Minibinder Design Against a Helical Site on Homoserine Dehydrogenase from Chloroflexota

A phenylalanine near the C-terminal end of the target stands out at this site: it sits on a helix, and side chains from all three helices of the starting binder gather around it. The target is homoserine dehydrogenase from Chloroflexota, an enzyme that interconverts aspartate semialdehyde and homoserine, and the sequence used here may be only one domain of it.

Target sequence: MTALAKSKGKSFRHESTVLGGAPVFSVMREAFPLAELESFKGIFNATTNVILSLMENGEKYEDAVKYAQSIGLAETDPTNDVDGWDAAIKVAALVTVLWDTPMTPQQVNPTGIRGITPEMIAKAKAEGKRYKLVCSAEKVGDKVEASVAPQLVDSASPLYGMMNSSTGITFRTDVILDYSIVLSEKPGMKGGPLETAYGLFADFVNVVK

The binder is a 76-residue minibinder made of three helices.

Starting binder sequence: SIKDLLDEVENLLEEILSLSREKGDKELTREVEIFLSQFREVRKKVTYSTDEMHYHLREMIKYLRILRSQIRKALQ

Here is the predicted structure of the unmutated complex.
């Protein structure tokens, strides 16, 4: 728990909201102060990533959703997760902070995972690829283009190995081609969820003040 | 309501604490005891409600439910 005592107030709060406990904003602002961010890409919604991972193992969409609900990961009405709105909120927050450019989730205009079929999954697997709900944004001139949509990724992508409840983000800057932060399930502790929940609690503390 | 969300977080932490003790996992038990204690203290200071507060509490609930599920499975 000592890592949370060293966190910065407001910046840590925002970082935990996007990728529970990950120092996303601090990495870009403090570690690479001379770099200009060109784009980011990531997986920001654990619920849809679990659903897609189950479908890769042969589960039907409806059964994968029911499973996620049975373990408390998805709500009875899973709309905000499966239609990409939770992910869109996170993309909009990142764009707003990282590029000082106001953005709403409506401007992101997400596409969710409801249209992913078993046939699509099987074809992807035959090609050595995986469907992920990809969250991305790119600076194009003075504007930022953002997206939340299912995309195929291959084994060269850092997103390929982000399975189950794992989330993460890859940055591209003018001086660093790719820099990735991944939140993986922690073997042996049962505690990837505990650390994530505690990071969200730290954010909540800062919001209350 | 924010009270309902705060109640759910606290109830989940209490349940997880009980399960961690049943499992005999001393390190997890200590971590959850600290978390619950800190949560109860912060809860006393909650005097208003915002959409951001609701969002954080809902996200906490999701991950606490995953943890509960993992511990229950380990006890089977």
């Amino acid at each position: 728990m000592t890592a949370l005592a060293k966190s910065k107030g407001k910046s840590f709060r925002h970082e935990s909201t996007v990728l529970g406990g990950a120092p996303v904003f601090s990495v870009m602002r403090e570690a690479f102060p001379l770099a200009e961010l060109e784009s980011f890409k990531g997986i920001f919604n654990a619920t849809t990533n679990v659903i897609l991972s189950l479908m890769e193992n042969g589960e039907k969409y409806e059964d994968a959703v029911k499973y996620a609900q049975s373990i408390g990961l998805a709500e009875t009405d899973p709309t905000n997760d499966v239609d990409g709105w939770d992910a869109a909120i996170k993309v909009a927050a990142l764009v707003t902070v990282l590029w000082d450019t106001p953005m709403t989730p409506q401007q992101v205009n997400p596409t969710g995972i409801r249209g992913i079929t078993p046939e699509m999954i099987a074809k992807a697997k035959a090609e050595g690829k995986r469907y992920k709900l990809v969250c991305s944004a790119e600076k194009v001139g003075d504007k930022v283009e953002a997206s939340v949509a299912p995309q195929l990724v291959d084994s060269a992508s850092p997103l390929y190995g982000m399975m189950n409840s794992s989330t993460g983000i890859t940055f591209r800057t003018d001086v660093i081609l790719d820099y990735s932060i991944v939140l993986s399930e922690k073997p042996g502790m049962k505690g990837g969820p505990l650390e994530t929940a505690y990071g969200l609690f730290a954010d909540f503390v800062n919001v209350v003040k | 309501s924010i009270k309902d969300l705060l109640d759910e977080v606290e109830n989940l932490l209490e349940e997880i604490l009980s399960l961690s003790r049943e499992k005999g996992d001393k390190e997890l038990t200590r971590e959850v005891e600290i978390f619950l204690s800190q949560f109860r203290e912060v809860r006393k200071k909650v005097t208003y409600s915002t959409d951001e507060m609701h969002y954080h509490l809902r996200e906490m609930i999701k991950y606490l439910r995953i943890l509960r599920s993992q511990i229950r499975k380990a006890l089977q």

None of these binders has been made or tested; the structures and the binding effects alike are computed.

The phenylalanine is target F204. In the starting design it is met by binder L6 on helix 1, V42 on helix 2, V46 in the loop that follows, and M53, H56 and L57 on helix 3. Nearby, binder F35, Q38 and F39 on helix 2 cover target Y198 and F201, while Y63, L64 and L67 further along helix 3 reach target L194, T196, A197 and L200. The site is largely apolar, with charged target residues such as R13, R29, D77 and D86 around it. Each design below is built on the running best and compared with it.

The first design carries the change H56L. Binder H56 lies on helix 3 and rests against target D203 and F204. The design outperforms the starting binder in silico and becomes the running best. L56 touches the same two target residues, and E27 on helix 2 gains a salt bridge with target K190. A likely reason is that an apolar leucine suits the aromatic face of F204 better than a polar histidine does.

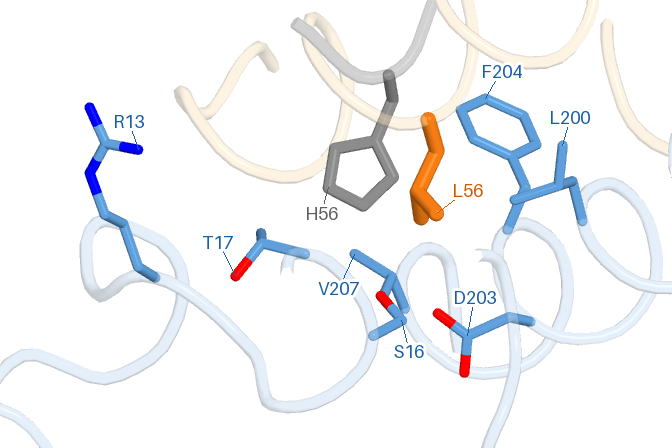
Close-up of H56L, with the old side chain in gray, the new one in orange and target residues including D203 and F204 in blue. The close-ups each come from a single predicted structure, whose polar contacts are dashed; the text goes by what most predictions agree on, which may be fewer bonds.

The next design carries Y48H. Binder Y48, in the loop before helix 3, has a side chain that hydrogen-bonds to the backbone of target V207 and V208 and lies against V208. Predicted binding is unchanged, and the running best stays in place. H48 only grazes V207 and V208, so the tyrosine's contacts probably contribute little to the prediction.

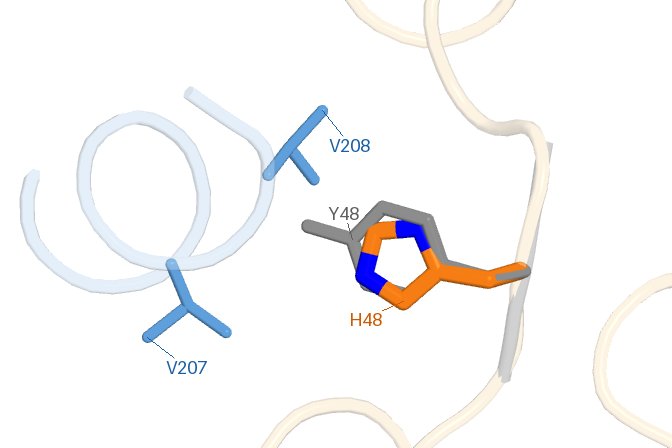
Close-up of Y48H with target residues V207 and V208.

Two changes come together in the following design, V32F and Q70A. Binder V32 on helix 2 makes slight contact with target L194, and Q70 near the end of helix 3 makes equally slight contact with M189 and P193. The design underperforms the running best in silico and is set aside. F32 now presses on L194, but binder E31 and F35 lose that same residue and Q38 no longer packs against Y198; A70 just grazes G188 and M189. The bulkier F32 may be displacing its neighbors, though the pair of changes cannot be separated.

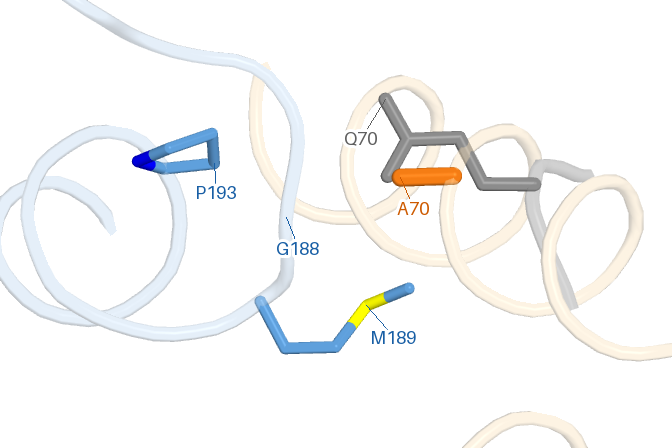
Close-up of Q70A with target residues G188, M189 and P193.

Position 56 is changed again in the next design, L56N. The leucine there covers target D203 and F204. Predicted binding is greatly reduced, and the running best is kept. N56 still touches F204 but loses D203, and a new contact from binder Y63 to target A197 does not make up for it. A polar amide is probably a poor partner for the apolar ring of F204.

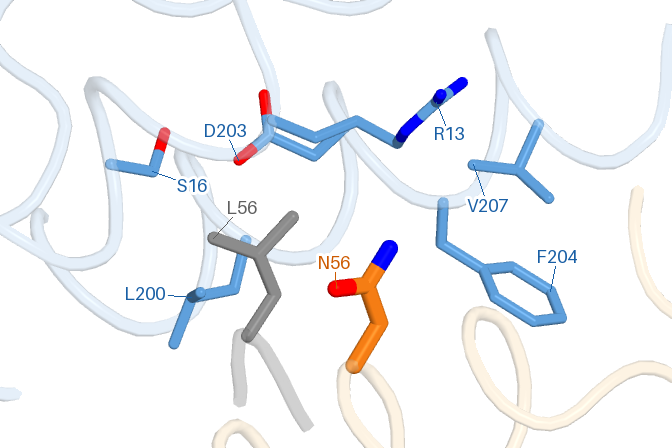
Close-up of L56N with target residues including D203 and F204.

The next design combines E27D, L57I and Y63H. Binder E27 holds its salt bridge with target K190, L57 lies on F204, and Y63 touches P193, T196 and L200. The design scores below the running best, which is retained. D27 has no lasting contact with the target, I57 stays on F204, H63 gives up L200, and L6 loses F204. The shorter aspartate may no longer reach K190, but the drop cannot be assigned to any one of the three changes.

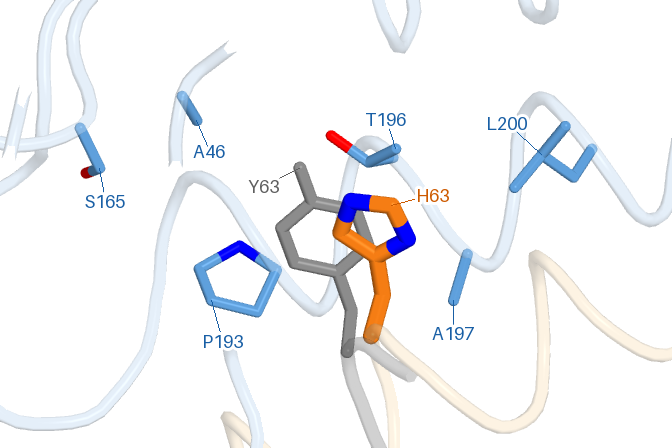
Close-up of Y63H with target residues including P193, T196, A197 and L200.

Y48H and Y63H are paired in the design that follows. Y48 offers its hydrogen bonds to the backbone of target V207 and V208, and Y63 packs on P193, T196 and L200. Predicted binding is again unchanged, and the running best does not move. H48 only skims V207 and V208, while H63 keeps P193 and T196 but not L200. In this pose, the lost contacts seem to carry little weight.

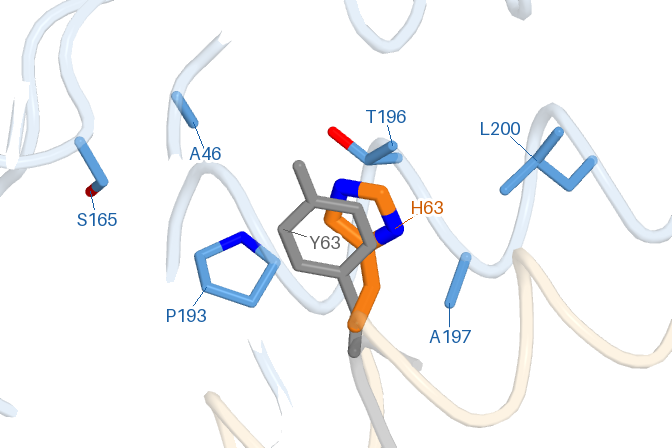
Close-up of Y63H, here paired with Y48H, with target residues including P193, T196 and L200.

Another triple change follows: E31R, V46E and L56G. Binder E31 on helix 2 lies against target L194, V46 in the loop covers F204, and L56 covers D203 and F204. This design is predicted to diminish binding strongly, and it is not carried forward. R31 keeps L194 and forms a salt bridge with target E195, but sits close to the like-charged K186. E46 and G56 hold no lasting contact, the pose shifts, and the E27 to K190 salt bridge is gone. Losing two apolar side chains beside F204 is a plausible cause, though the changes are not tested apart.

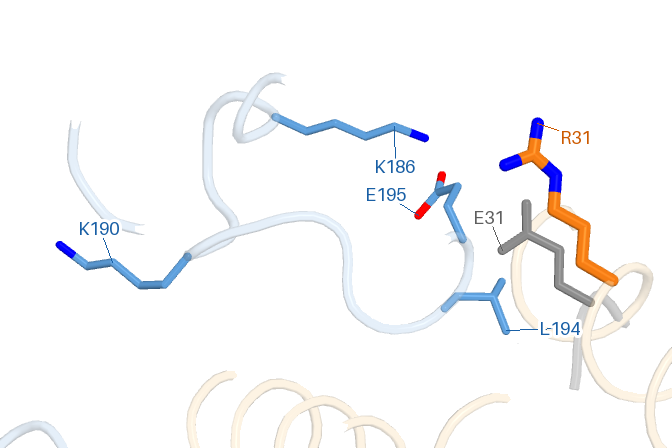
Close-up of E31R with target residues K186, K190, L194 and E195.

The next design joins E59D and L64N, both on helix 3. Binder E59 packs on target L200 and L64 on A197. The design scores below the running best, which remains. D59 still meets L200, but N64 makes only a faint contact with A197. Y63 gains A197 and I66 gains G72, while E27 loses K190 and K62 loses L73. Asparagine's polarity may suit A197 poorly, but the two changes are not isolated.

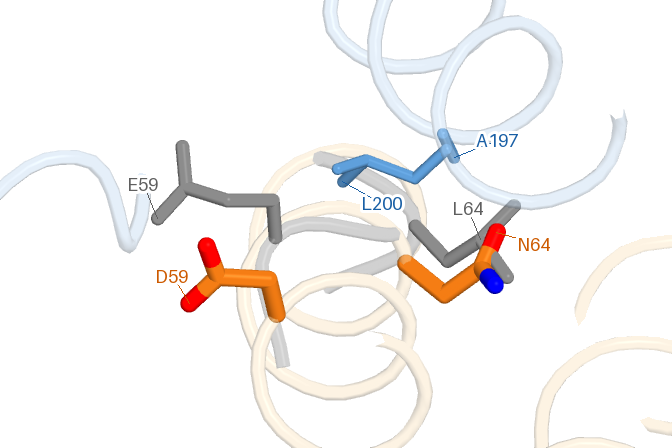
Close-up of E59D and L64N with target residues A197 and L200.

Three more helix 3 positions change in the following design: E59F, K62I and L67A. Binder E59 packs on target L200, K62 on L73 and L67 on L194. Predicted binding is improved by a wide margin, and this design becomes the running best. F59 now lies across target I89, A92, A93 and T96, I62 joins it on I89, and A67 keeps L194. The pose shifts: binder E52 gains a salt bridge with target R29, whereas E27 loses K190, E31 loses L194, and two like-charged pairs draw close, E31 with E195 and D51 with D100. Replacing charged side chains with apolar ones on an apolar patch is the likely benefit, but the three changes share the credit.

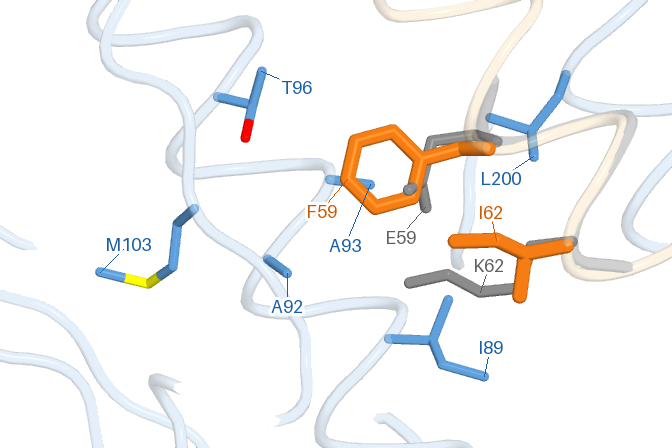
Close-up of E59F and K62I with target residues including I89, A92, A93 and T96.

The next design carries D51K, E52W and I62L. In the running best, binder D51 sits near the like-charged target D100, E52 pairs with R29 and packs on V97 and V207, and I62 packs on I89. The design scores far below the running best and is dropped. K51 does form a salt bridge with D100, but W52 trades the R29 pairing for F25 while keeping V97 and V207. L62 moves from I89 to P105, and Y55 loses D100 and P102, though I66 gains N80 and A67 gains P193. Loss of the charge pair with R29 may matter, but the combination hides each change's share.

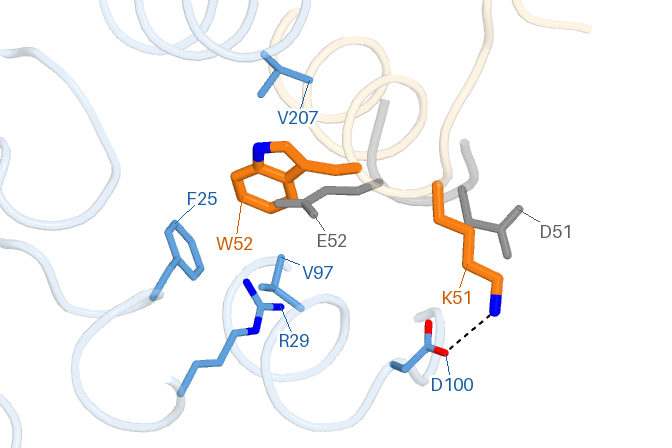
Close-up of E52W and D51K with target residues F25, R29, V97, D100 and V207.

A single change, L64F, defines the next design. Binder L64 packs on target A197. Predicted binding is unchanged, and the running best stands. F64 reaches both L194 and A197, M60 gains F204 and A67 gains P193, while F35 loses L194. Both side chains are apolar, which may be why the site accepts either.

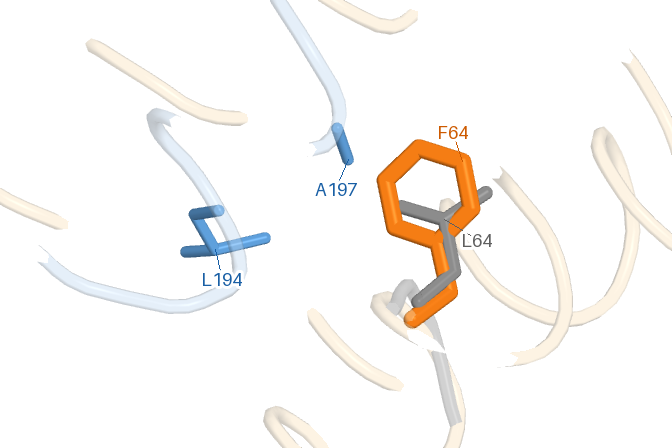
Close-up of L64F with target residues L194 and A197.

E41R and V46F come together in the following design. Binder E41 on helix 2 has no lasting contact with the target, and V46 in the loop packs on F204 and V208. The design outperforms the running best in silico and takes its place. R41 only brushes target L4, while F46 keeps both F204 and V208. M53 also gains V208, although L6 loses F204 and Y48 loses its hydrogen bond to the backbone of V207. The larger apolar ring at position 46 probably suits this patch, but the contribution of E41R is not isolated.

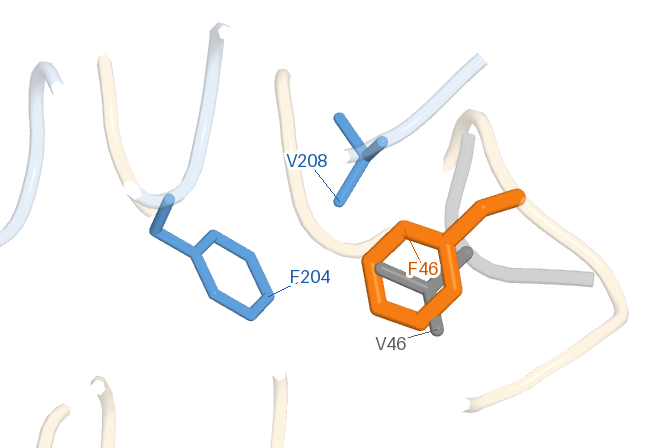
Close-up of V46F with target residues F204 and V208.

The next design combines K45E, M53W and F59L. Binder K45, late in helix 2, makes marginal contact with target K209; M53 packs on F204 and V208; F59 covers I89, A92, A93 and T96. Predicted binding is greatly reduced, and the running best holds. The modelled complex is too uncertain for its new contacts to be read, so they cannot explain the loss or assign it to one change.

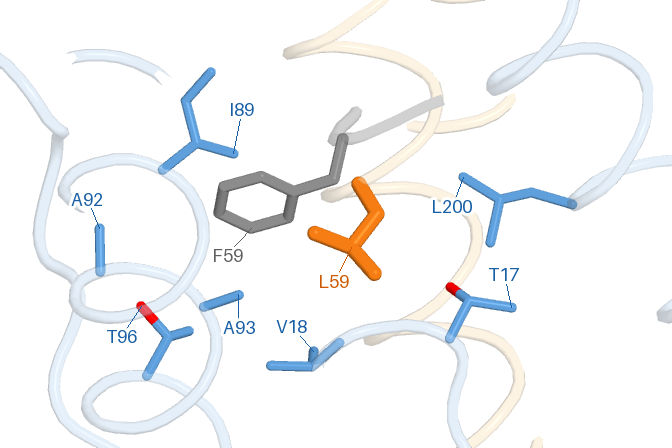
Close-up of F59L with target residues including I89, A92, A93 and T96.

K73Y is the only change in the next design. Binder K73, near the end of helix 3, forms a salt bridge with target D77. The design underperforms the running best in silico and is not adopted. Y73 finds no lasting contact, and the likely reason is simple: tyrosine lacks the positive charge that pairs with D77.

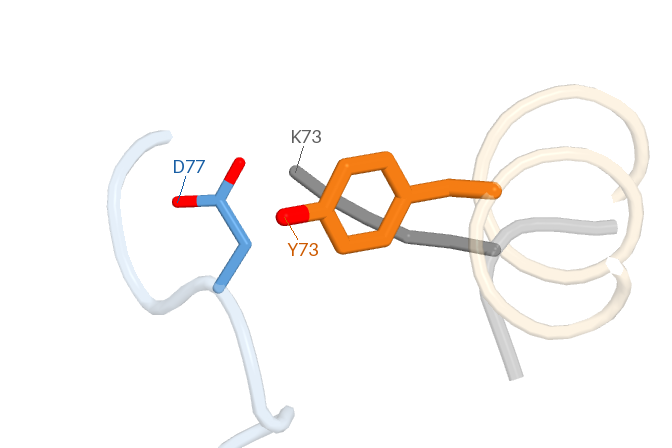
Close-up of K73Y with target residue D77.

Y63H returns, this time alone and in the current pose. Binder Y63 now hydrogen-bonds to target D86, both to its side chain and to its backbone, and packs on I89, K90, P193, T196, A197 and L200. The change is predicted to diminish binding severely, so the running best is unchanged. H63 retains only P193, T196 and A197. The pose shifts, F59 gains L200, and both E31 and F35 lose target F12. The earlier pose, where Y63H had little effect in one pairing, lacked the D86 hydrogen bonds; their loss may explain the difference.

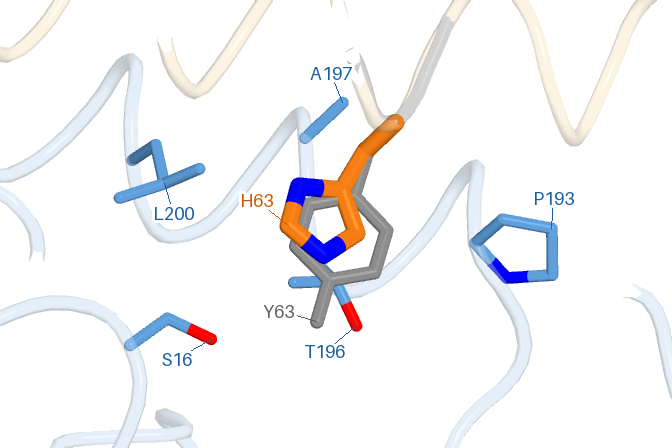
Close-up of Y63H in the later pose with target residues including P193, T196, A197 and L200.

The next design carries E31T, Y63R and Q70K. Binder E31 packs on target F12 near the like-charged E195, Y63 holds D86 and its surrounding contacts, and Q70 packs on E75 and P193. The design scores far below the running best and is discarded. Its modelled placement is not reliable enough to say what the new side chains touch, so the contacts leave the result unexplained.

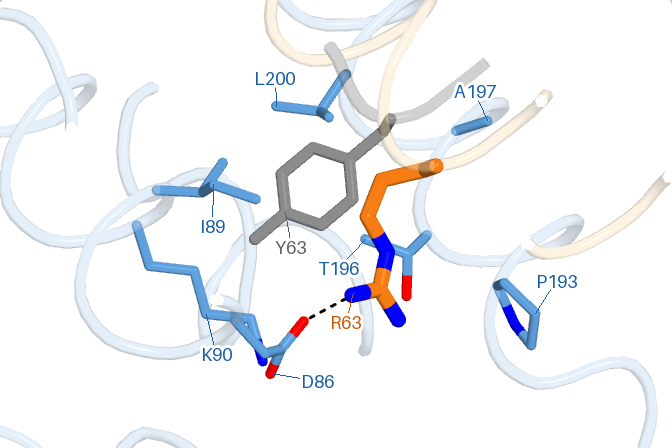
Close-up of Y63R with target residues including D86, I89, K90 and P193.

E27Y and Y48V make up the following design. Binder E27 now forms a salt bridge with target R13, and Y48 only grazes V207, V208 and K209. Predicted binding is unchanged, and the running best is kept. The side chain of Y27 hydrogen-bonds to the backbone of target K10 and F12 and packs on K10, V48 has no lasting contact, and E31 is no longer close to E195. The new hydrogen bonds may offset the lost salt bridge.

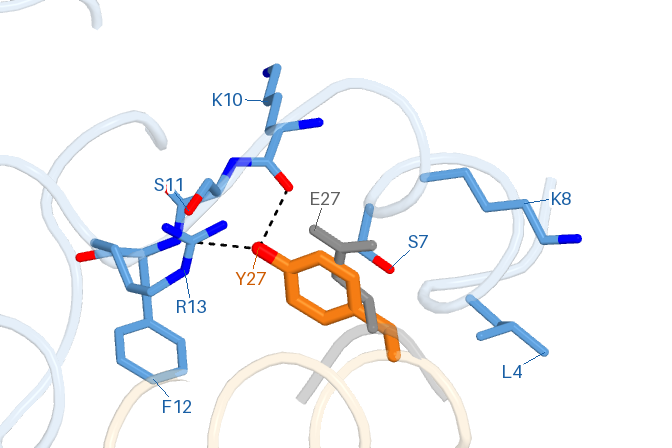
Close-up of E27Y with target residues including K10, F12 and R13.

The overall best is therefore the design that introduced E41R and V46F on top of H56L, E59F, K62I and L67A. It scores far above the starting binder, and its modelled interface is confident.

Final binder sequence: SIKDLLDEVENLLEEILSLSREKGDKELTREVEIFLSQFRRVRKKFTYSTDEMHYLLRFMIIYLRIARSQIRKALQ

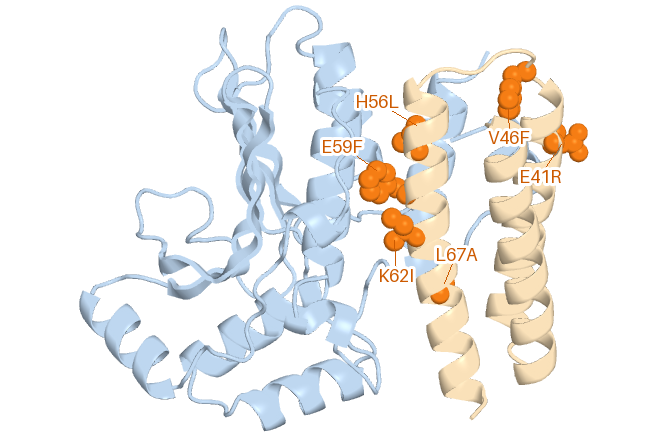
The whole final complex, with the target in pale blue, the binder in pale orange and the side chains that differ from the start shown as orange spheres.

What this target wants, as far as the predictions go, is an apolar core with a few well-placed polar partners. Around target F204, they favor leucine at binder position 56: asparagine alone is strongly unfavorable, and glycine appears only in a poor combination. Position 46 seems to want an apolar side chain, with phenylalanine preferred over valine, though that gain came alongside E41R. Across target I89, A92, A93 and T96, phenylalanine at 59 and isoleucine at 62 look favorable, but they arrived together with L67A. Position 64 accepts leucine or phenylalanine, while asparagine is doubtful.

The polar partners are more specific. In the final pose, tyrosine at 63 both reaches target D86 and packs on its neighbors, and histidine is a poor substitute. Lysine at 73 is favored opposite D77, and glutamate at 52 is probably worth keeping opposite R29. Positions 27 and 48 are more forgiving: tyrosine at 27 together with valine at 48 changes nothing, and neither does histidine at 48. The predictions advise against polar or missing side chains facing F204, and against giving up the charge partner of D77. They also advise rechecking old results whenever the pose shifts, since the same change at position 63 has very different predicted effects in different poses.